# A nanobody against an EthD domain-containing protein

The surface this nanobody covers is a mostly helical patch on an EthD domain-containing protein from Alphaproteobacteria. It mixes charged side chains with nonpolar ones. All structures and outcomes here are computed, and none is measured.

Target sequence: MIKLIYALRRRNDFSLQAFHERWLVHGRLVTEVAAAIRASDYFQSHTIDAPVNVQLAAMRGITAPPFDGVAEIWWTSLDELMIGAASREGQAAYARLLEDERQFIDLANSSIFLTEEHTIFGNRGRR

Starting nanobody: DVQLQESGGGSVQAGGSLTLSCTASGLTKTVPLMGWYRQAPGKERELIATITISGFFLYKDSVQGRFIITRDNTGDNTKSTVTLQMNRLKPEDTAVYYCNTLDPNGGHETWGQGTRVTVSS

Backbone model:
């Protein structure tokens, strides 16, 4: 199992609430193209505007601003990701996703990277 | 628990129009996303249209320009209503149409019982 982490910052013309709403619409688009990119799972974690977030960061001396959310895309293997990315249908799907992302995501200040998940505790395993 | 009440299906001839309605109730918060999926016999369920509280929307390409989704955000937080105006209906639009919403508290989905739409050639 391979997992992509996409840590998102919103464009400055979006409130956090409007960004999260707009992102749900994007989530439906990801669902529609999931087969073309060969993705097995997709999750969105929406950052909560909670006062405790300030304390969590301050206790650690963290000065980097929080992301507005984190997306997870899963594949059964890196080979599956690469097959989708090389296909005509997958390339069209990725182009469509990127065009939609440009409309609400501050791409220059977001981060995206592949990971392998290690279960330390809990019920969340490979999907 | 979210409860969904669907209405508006039926039979029409090709070129006709129908309006579907879905009301979500039993809420303490407004549902963030509502819309419709459809399932034709022998096919997978597919997204038709969806809309947020603030009016962000998405249509399936094959219905864009023919179907119009609207959402009523007036009134209190305990009810939300979406309407799907289906125009210039084609036989390939024949399906069971399911209202769908996301739970405001956990991102789980709730589905309606389904509304049959039949379009005769």
């Amino acid at each position: 199992m391979i997992k992509l982490i996409y840590a998102l910052r919103r464009r400055n013309d979006f409130s956090l609430q409007a960004f999260h709403e707009r992102w749900l619409v994007h989530g439906r688009l990801v669902t529609e193209v999931a087969a073309a990119i060969r993705a097995s799972d997709y999750f969105q974690s929406h950052t909560i505007d909670a006062p405790v977030n300030v304390q969590l960061a301050a206790m650690r001396g963290i000065t980097a601003p929080p992301f507005d959310g984190v997306a997870e895309i899963w594949w059964t293997s890196l080979d599956e990701l690469m097959i989708g990315a090389a296909s005509r249908e997958g390339q069209a799907a990725y182009a469509r996703l990127l065009e939609d992302e440009r409309q609400f995501i501050d791409l220059a200040n977001s981060s995206i990277f592949l990971t392998e998940e290690h279960t330390i505790f809990g019920n969340r395993g490979r999907r | 628990d979210v409860q969904l009440q669907e209405s508006g299906g039926g039979s029409v001839q090709a070129g006709g129009s129908l309006t579907l309605s879905c009301t979500a109730s039993g809420l303490t918060k407004t549902v963030p996303l509502m819309g419709w999926y459809r399932q034709a016999p022998g096919k997978e369920r597919e997204l038709i249209a969806t809309i947020t509280i603030s009016g962000f929307f998405l249509y399936k390409d094959s219905v864009q320009g023919r179907f119009i989704i609207t959402r009523d955000n007036t009134g209190d937080n305990t009810k939300s209503t979406v309407t799907l105006q289906m125009n210039r209906l084609k036989p390939e639009d024949t399906a069971v149409y399911y209202c769908n919403t996301l739970d405001p508290n956990g991102g789980h989905e709730t589905w309606g019982q389904g509304t049959r739409v039949t379009v005769s050639s």

Numbering is sequential along each chain, with no antibody scheme applied. In the starting model, the binder's CDR2 meets target E21 and the nearby F14, A18 and R22, while CDR1 and CDR3 touch target L24. Side chains from each CDR and the framework gather around target R28. The framework also reaches target E32 and R96.

## 1. F56Y

F56Y, in CDR2, is predicted to be neutral. The binder's phenylalanine lies against target F14, A18, E21 and R22, and tyrosine keeps the same neighbors. The ring appears to do the work, with the added hydroxyl tolerated but unrewarded. The starting nanobody remains the best design so far.

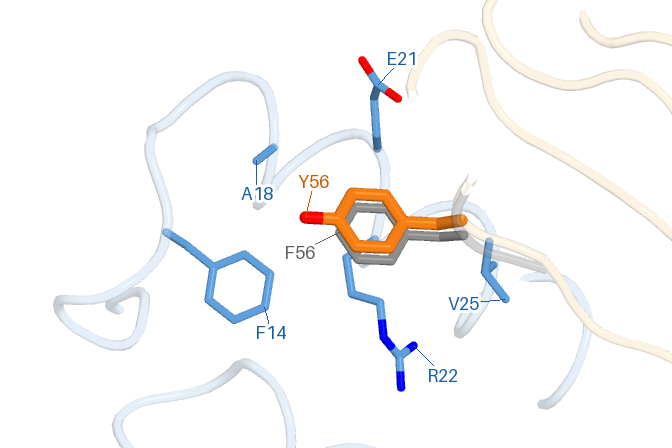
F56Y beside target F14, A18, E21, R22 and V25, with the old side chain in gray, the new one in orange and target residues in blue. Only one of the repeated predictions is pictured each time, with dashes for its possible hydrogen bonds; the discussion ignores those that don't recur across predictions.

## 2. S54L/L58F

With S54L/L58F, both in CDR2, predicted binding is much weaker. Binder S54 hydrogen-bonds to target E21 through both backbone and side chain, and binder L58 rests against target R28 and L29. The variant has no reliable modelled placement, so its new contacts are unknown. Losing the serine hydroxyl or crowding position 58 could each be responsible, and neither mutation is kept.

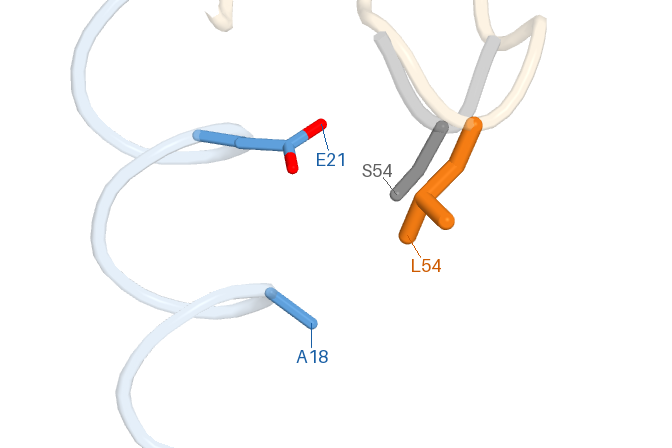
S54L near target A18 and E21, with the variant overlaid on the earlier design's pose.

## 3. F56P/L58F

The CDR2 pair F56P/L58F comes out far behind in the prediction and is discarded. No convincing complex forms in the model. Proline removes the ring that covered target F14 and its neighbors, and it also constrains the loop backbone. Phenylalanine again replaces the leucine beside target R28 and L29, but because it comes with another mutation, its own effect is unresolved.

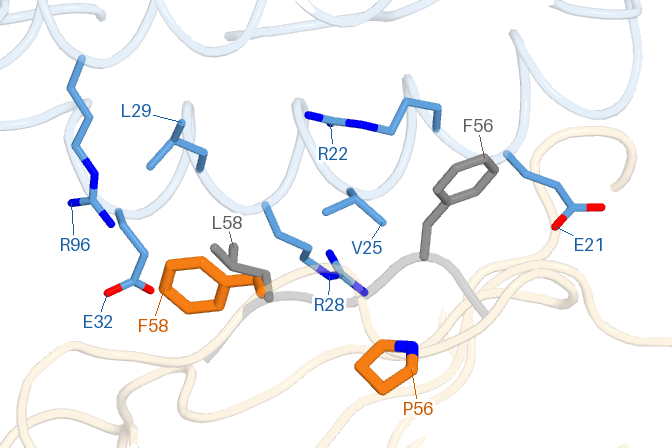
F56P/L58F overlaid on the earlier pose, near target E21, R22, V25, R28, L29, E32 and R96.

## 4. L58R/N100D

L58R/N100D, spanning CDR2 and CDR3, is predicted to be strongly deleterious. Binder L58 and N100 both met target R28, the first by packing and the second by a hydrogen bond. Aspartate might seem a good partner for that arginine, but the other mutation brings a positive charge close to it. The variant's position on the target is too uncertain to test either idea, and it is dropped.

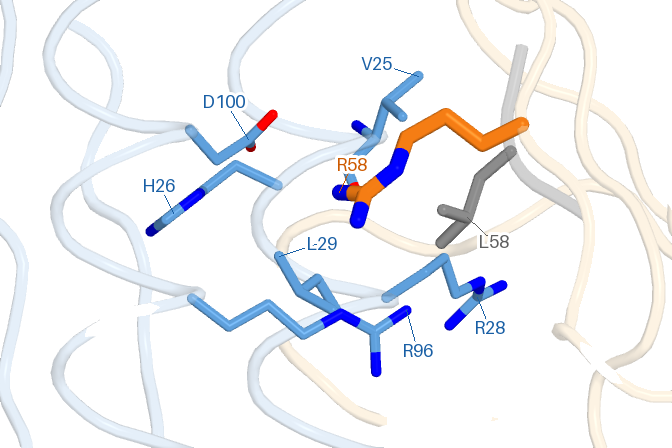
L58R overlaid on the earlier pose, near the target's V25, H26, R28, L29, R96 and D100.

## 5. T52Y/F57K

The modelled interaction gets much weaker with T52Y/F57K in CDR2. Binder T52 packs against target E21 and hydrogen-bonds to it, whereas binder F57 only grazes target V25. Tyrosine retains a hydroxyl but holds it much farther from the backbone, which may not suit this close approach. With no dependable pose, the lysine cannot be excluded as the cause, and both mutations are set aside.

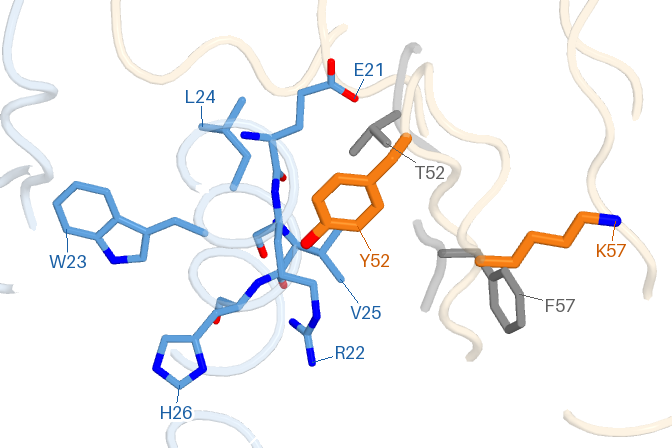
T52Y/F57K overlaid on the earlier pose, beside target residues E21 through H26.

## 6. F56W/F57N

F56W/F57N, at adjacent CDR2 positions, is predicted to be very harmful and is not kept. The model no longer settles on a binding arrangement. Tryptophan may be too bulky for the site by target F14 and R22 that accepted tyrosine. Alternatively, binder F57 may support the loop's shape despite its slight contact with the target.

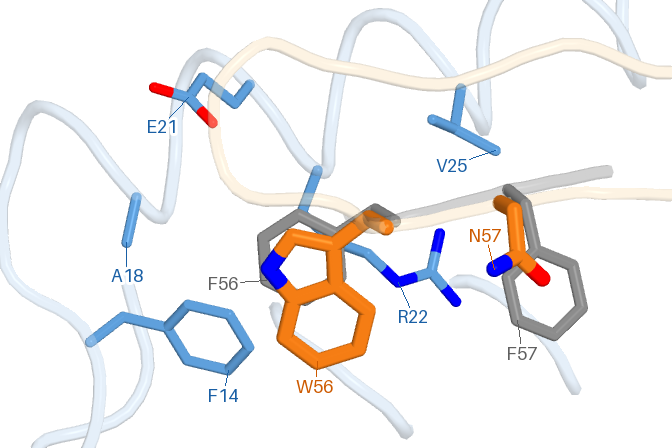
F56W/F57N with target F14, A18, E21, R22 and V25.

## 7. P32E/L102F

P32E/L102F, in CDR1 and CDR3, comes out behind in the prediction. Both original side chains lie against target L24. The new E32 of the binder keeps that contact but sits near target E21, where like charges probably repel. Binder F102 packs against target R28 instead, while binder P104 picks up L24 and framework L47 loses touch with R28. The repulsion and the repacking may both contribute, and the pair is rejected.

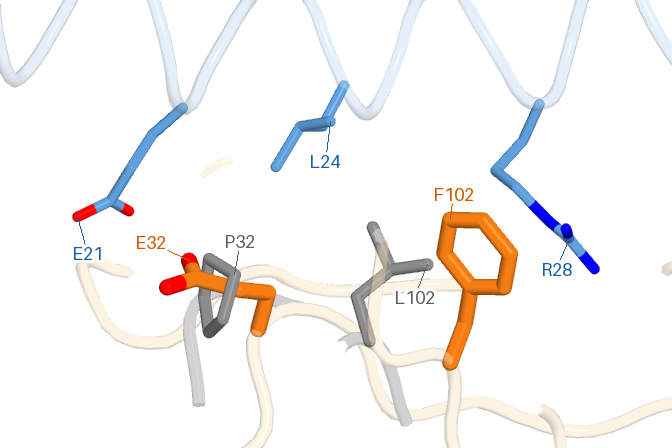
P32E/L102F with target E21, L24 and R28.

## 8. N100A

Predicted binding is far weaker with N100A alone, in CDR3. Alanine cannot replace the hydrogen bond from the asparagine to target R28, and the variant finds no trustworthy pose. This single mutation suggests that the amide matters, whether for holding the arginine or for organizing the loop. Binder N100 stays.

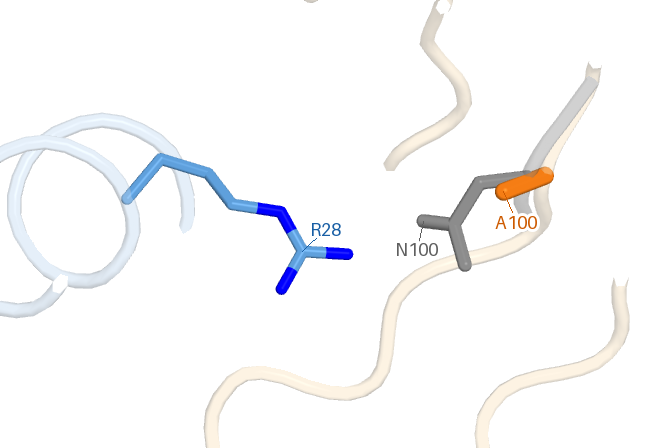
N100A overlaid on the earlier pose, beside target R28.

## 9. S54V/F57I

S54V/F57I in CDR2 is predicted to be highly deleterious, so it is discarded. Valine lacks the hydroxyl that binder S54 offered to target E21, and isoleucine replaces the ring at the edge of target V25. The resulting complex is poorly defined. As with leucine at 54, a lost hydrogen bond is a plausible explanation, though neither replacement is tested alone.

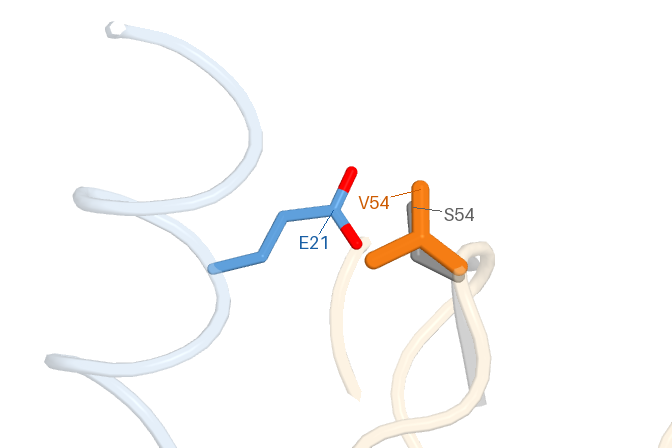
S54V beside target E21.

## 10. F56W/F57S

With F56W/F57S in CDR2, the modelled interaction again gets much weaker, and no pose is credible. Serine in place of asparagine at 57 does not rescue the tryptophan variant. Both versions enlarge the ring facing target F14 and remove binder F57, so these explanations remain entangled. The starting nanobody is still the best design so far.

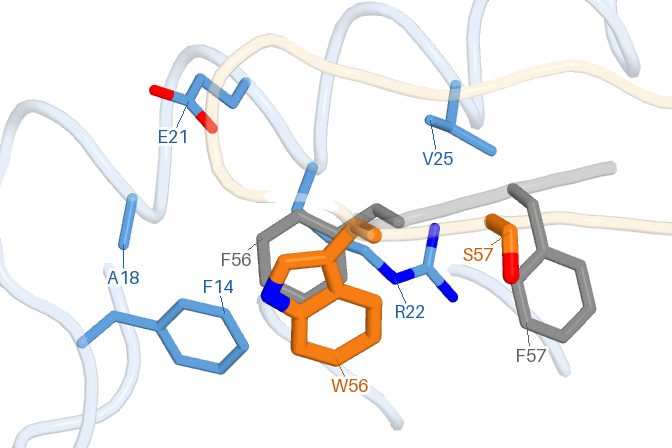
F56W/F57S with target F14, A18, E21, R22 and V25.

## 11. T30R

T30R, in CDR1, is predicted to be beneficial. Neither threonine nor arginine makes a persistent contact with the target, so the contacts do not explain the gain. An indirect effect on loop shape or overall charge is possible. This variant becomes the best design so far, and R30 is carried forward.

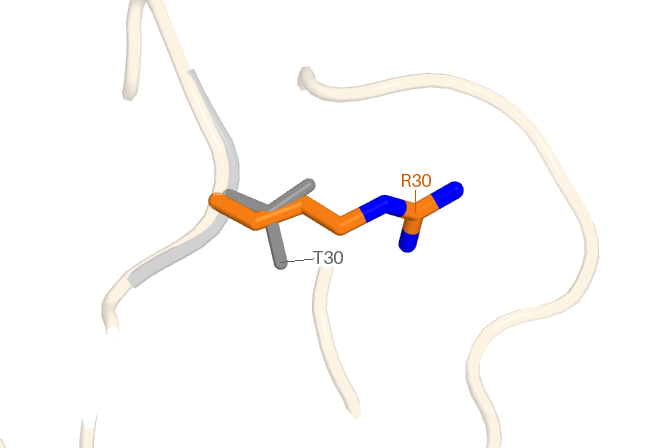
T30R, with no target residue close enough to be drawn.

## 12. L102E

Adding L102E in CDR3 is predicted to be very harmful. The binder's leucine packs against target L24, whereas glutamate only brushes L24 and R28 and forms no salt bridge. The mutation seems to give up nonpolar packing without gaining a charge pair. The T30R design is retained.

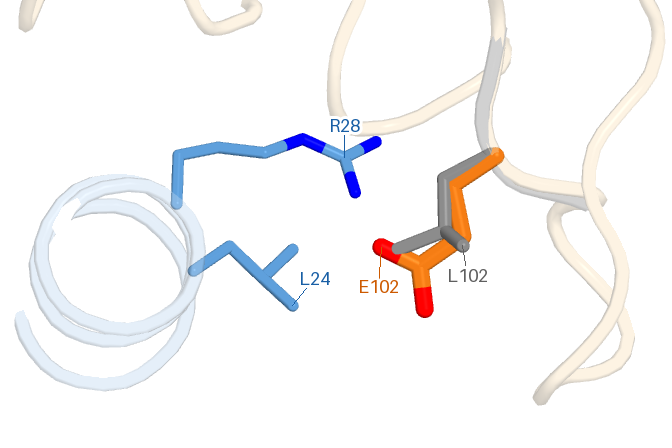
L102E with target L24 and R28.

## 13. I53V/E109Y

I53V/E109Y, in CDR2 and CDR3, falls far behind in the prediction and is dropped. Binder I53 had a backbone hydrogen bond to target E21, which valine hardly reaches. At 109, a salt bridge to target R28 gives way to tyrosine packing. Framework Y37 gains packing and a hydrogen bond with R28, but this apparently cannot offset the losses, whose separate costs are unknown.

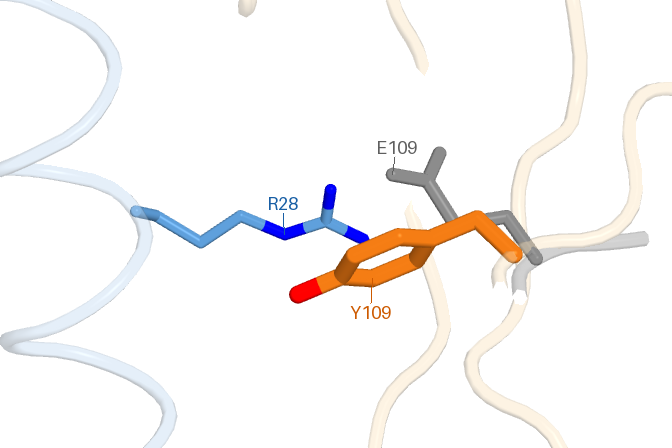
E109Y beside target R28.

## 14. L33A/F56L

Predicted binding is much weaker with L33A/F56L, in CDR1 and CDR2. Alanine shortens a side chain that spanned target L24 and R28, and leucine replaces the flat ring beside target F14. Both plausibly reduce the packed surface, although the model gives no secure placement to confirm it. Neither is adopted.

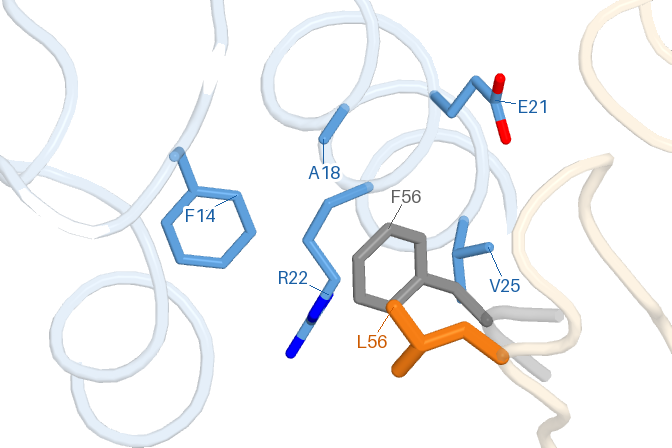
F56L overlaid on the earlier pose, with target F14, A18, E21, R22 and V25.

## 15. T52S/E109D

T52S/E109D, in CDR2 and CDR3, comes out ahead in the prediction. Serine preserves the hydrogen bond and packing with target E21, and aspartate preserves the salt bridge to target R28. Binder L33 now also reaches target V25. Each side chain is a carbon smaller with the same functional group, which may allow a closer fit, though neither can be credited alone. Both join R30 in the best design so far.

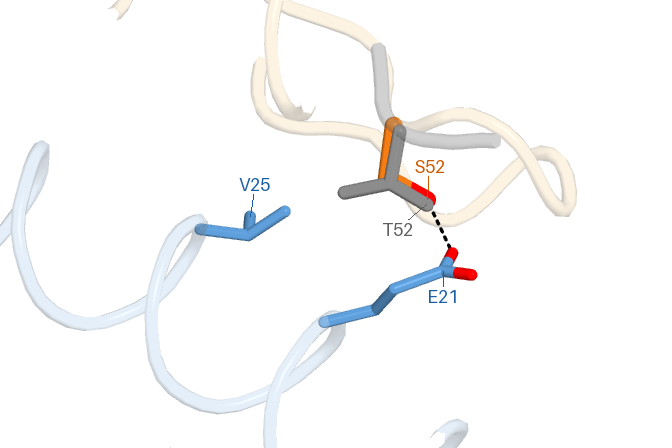
T52S with target E21 and V25.

## The resulting design

The best design overall is T30R/T52S/E109D. Its modelled interface is well defined, and its predicted binding is much stronger than that of the starting nanobody.

Final sequence: DVQLQESGGGSVQAGGSLTLSCTASGLTKRVPLMGWYRQAPGKERELIATISISGFFLYKDSVQGRFIITRDNTGDNTKSTVTLQMNRLKPEDTAVYYCNTLDPNGGHDTWGQGTRVTVSS

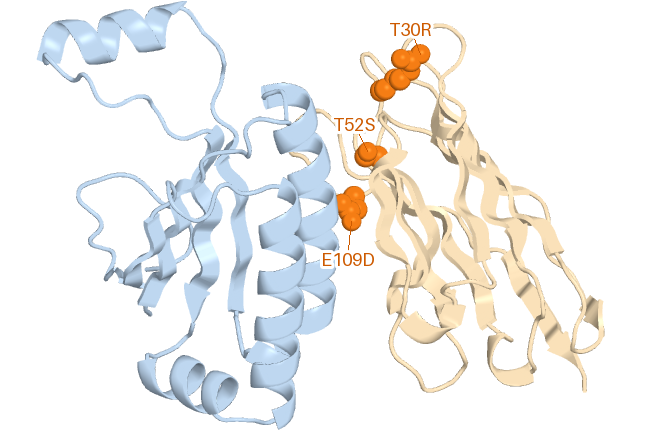
The final complex, with the target in pale blue, the binder in pale orange and side chains that differ from the start as orange spheres.

## What the predictions favor

The predictions favor polar partners for target E21 and R28, surrounded by nonpolar packing. For E21, the binder supplies small hydroxyl side chains at 52 and 54. For R28, it supplies asparagine at 100 and an acid at 109, with aspartate in the best design. Phenylalanine or tyrosine at binder position 56 covers the patch by target F14 and R22. Binder leucines 33, 58 and 102, together with P32, cover target L24, V25, L29 and the side of R28. Arginine at binder position 30 is favored for reasons the contacts do not reveal.

The clearest mutations to avoid are N100A and L102E, each predicted to be very harmful alone. Paired mutations also argue, less directly, against an acid near target E21, bulky or nonpolar replacements at binder positions 52 and 54, loss of the charge at 109, tryptophan or a nonaromatic residue at 56, and replacement of L33, F57 or L58.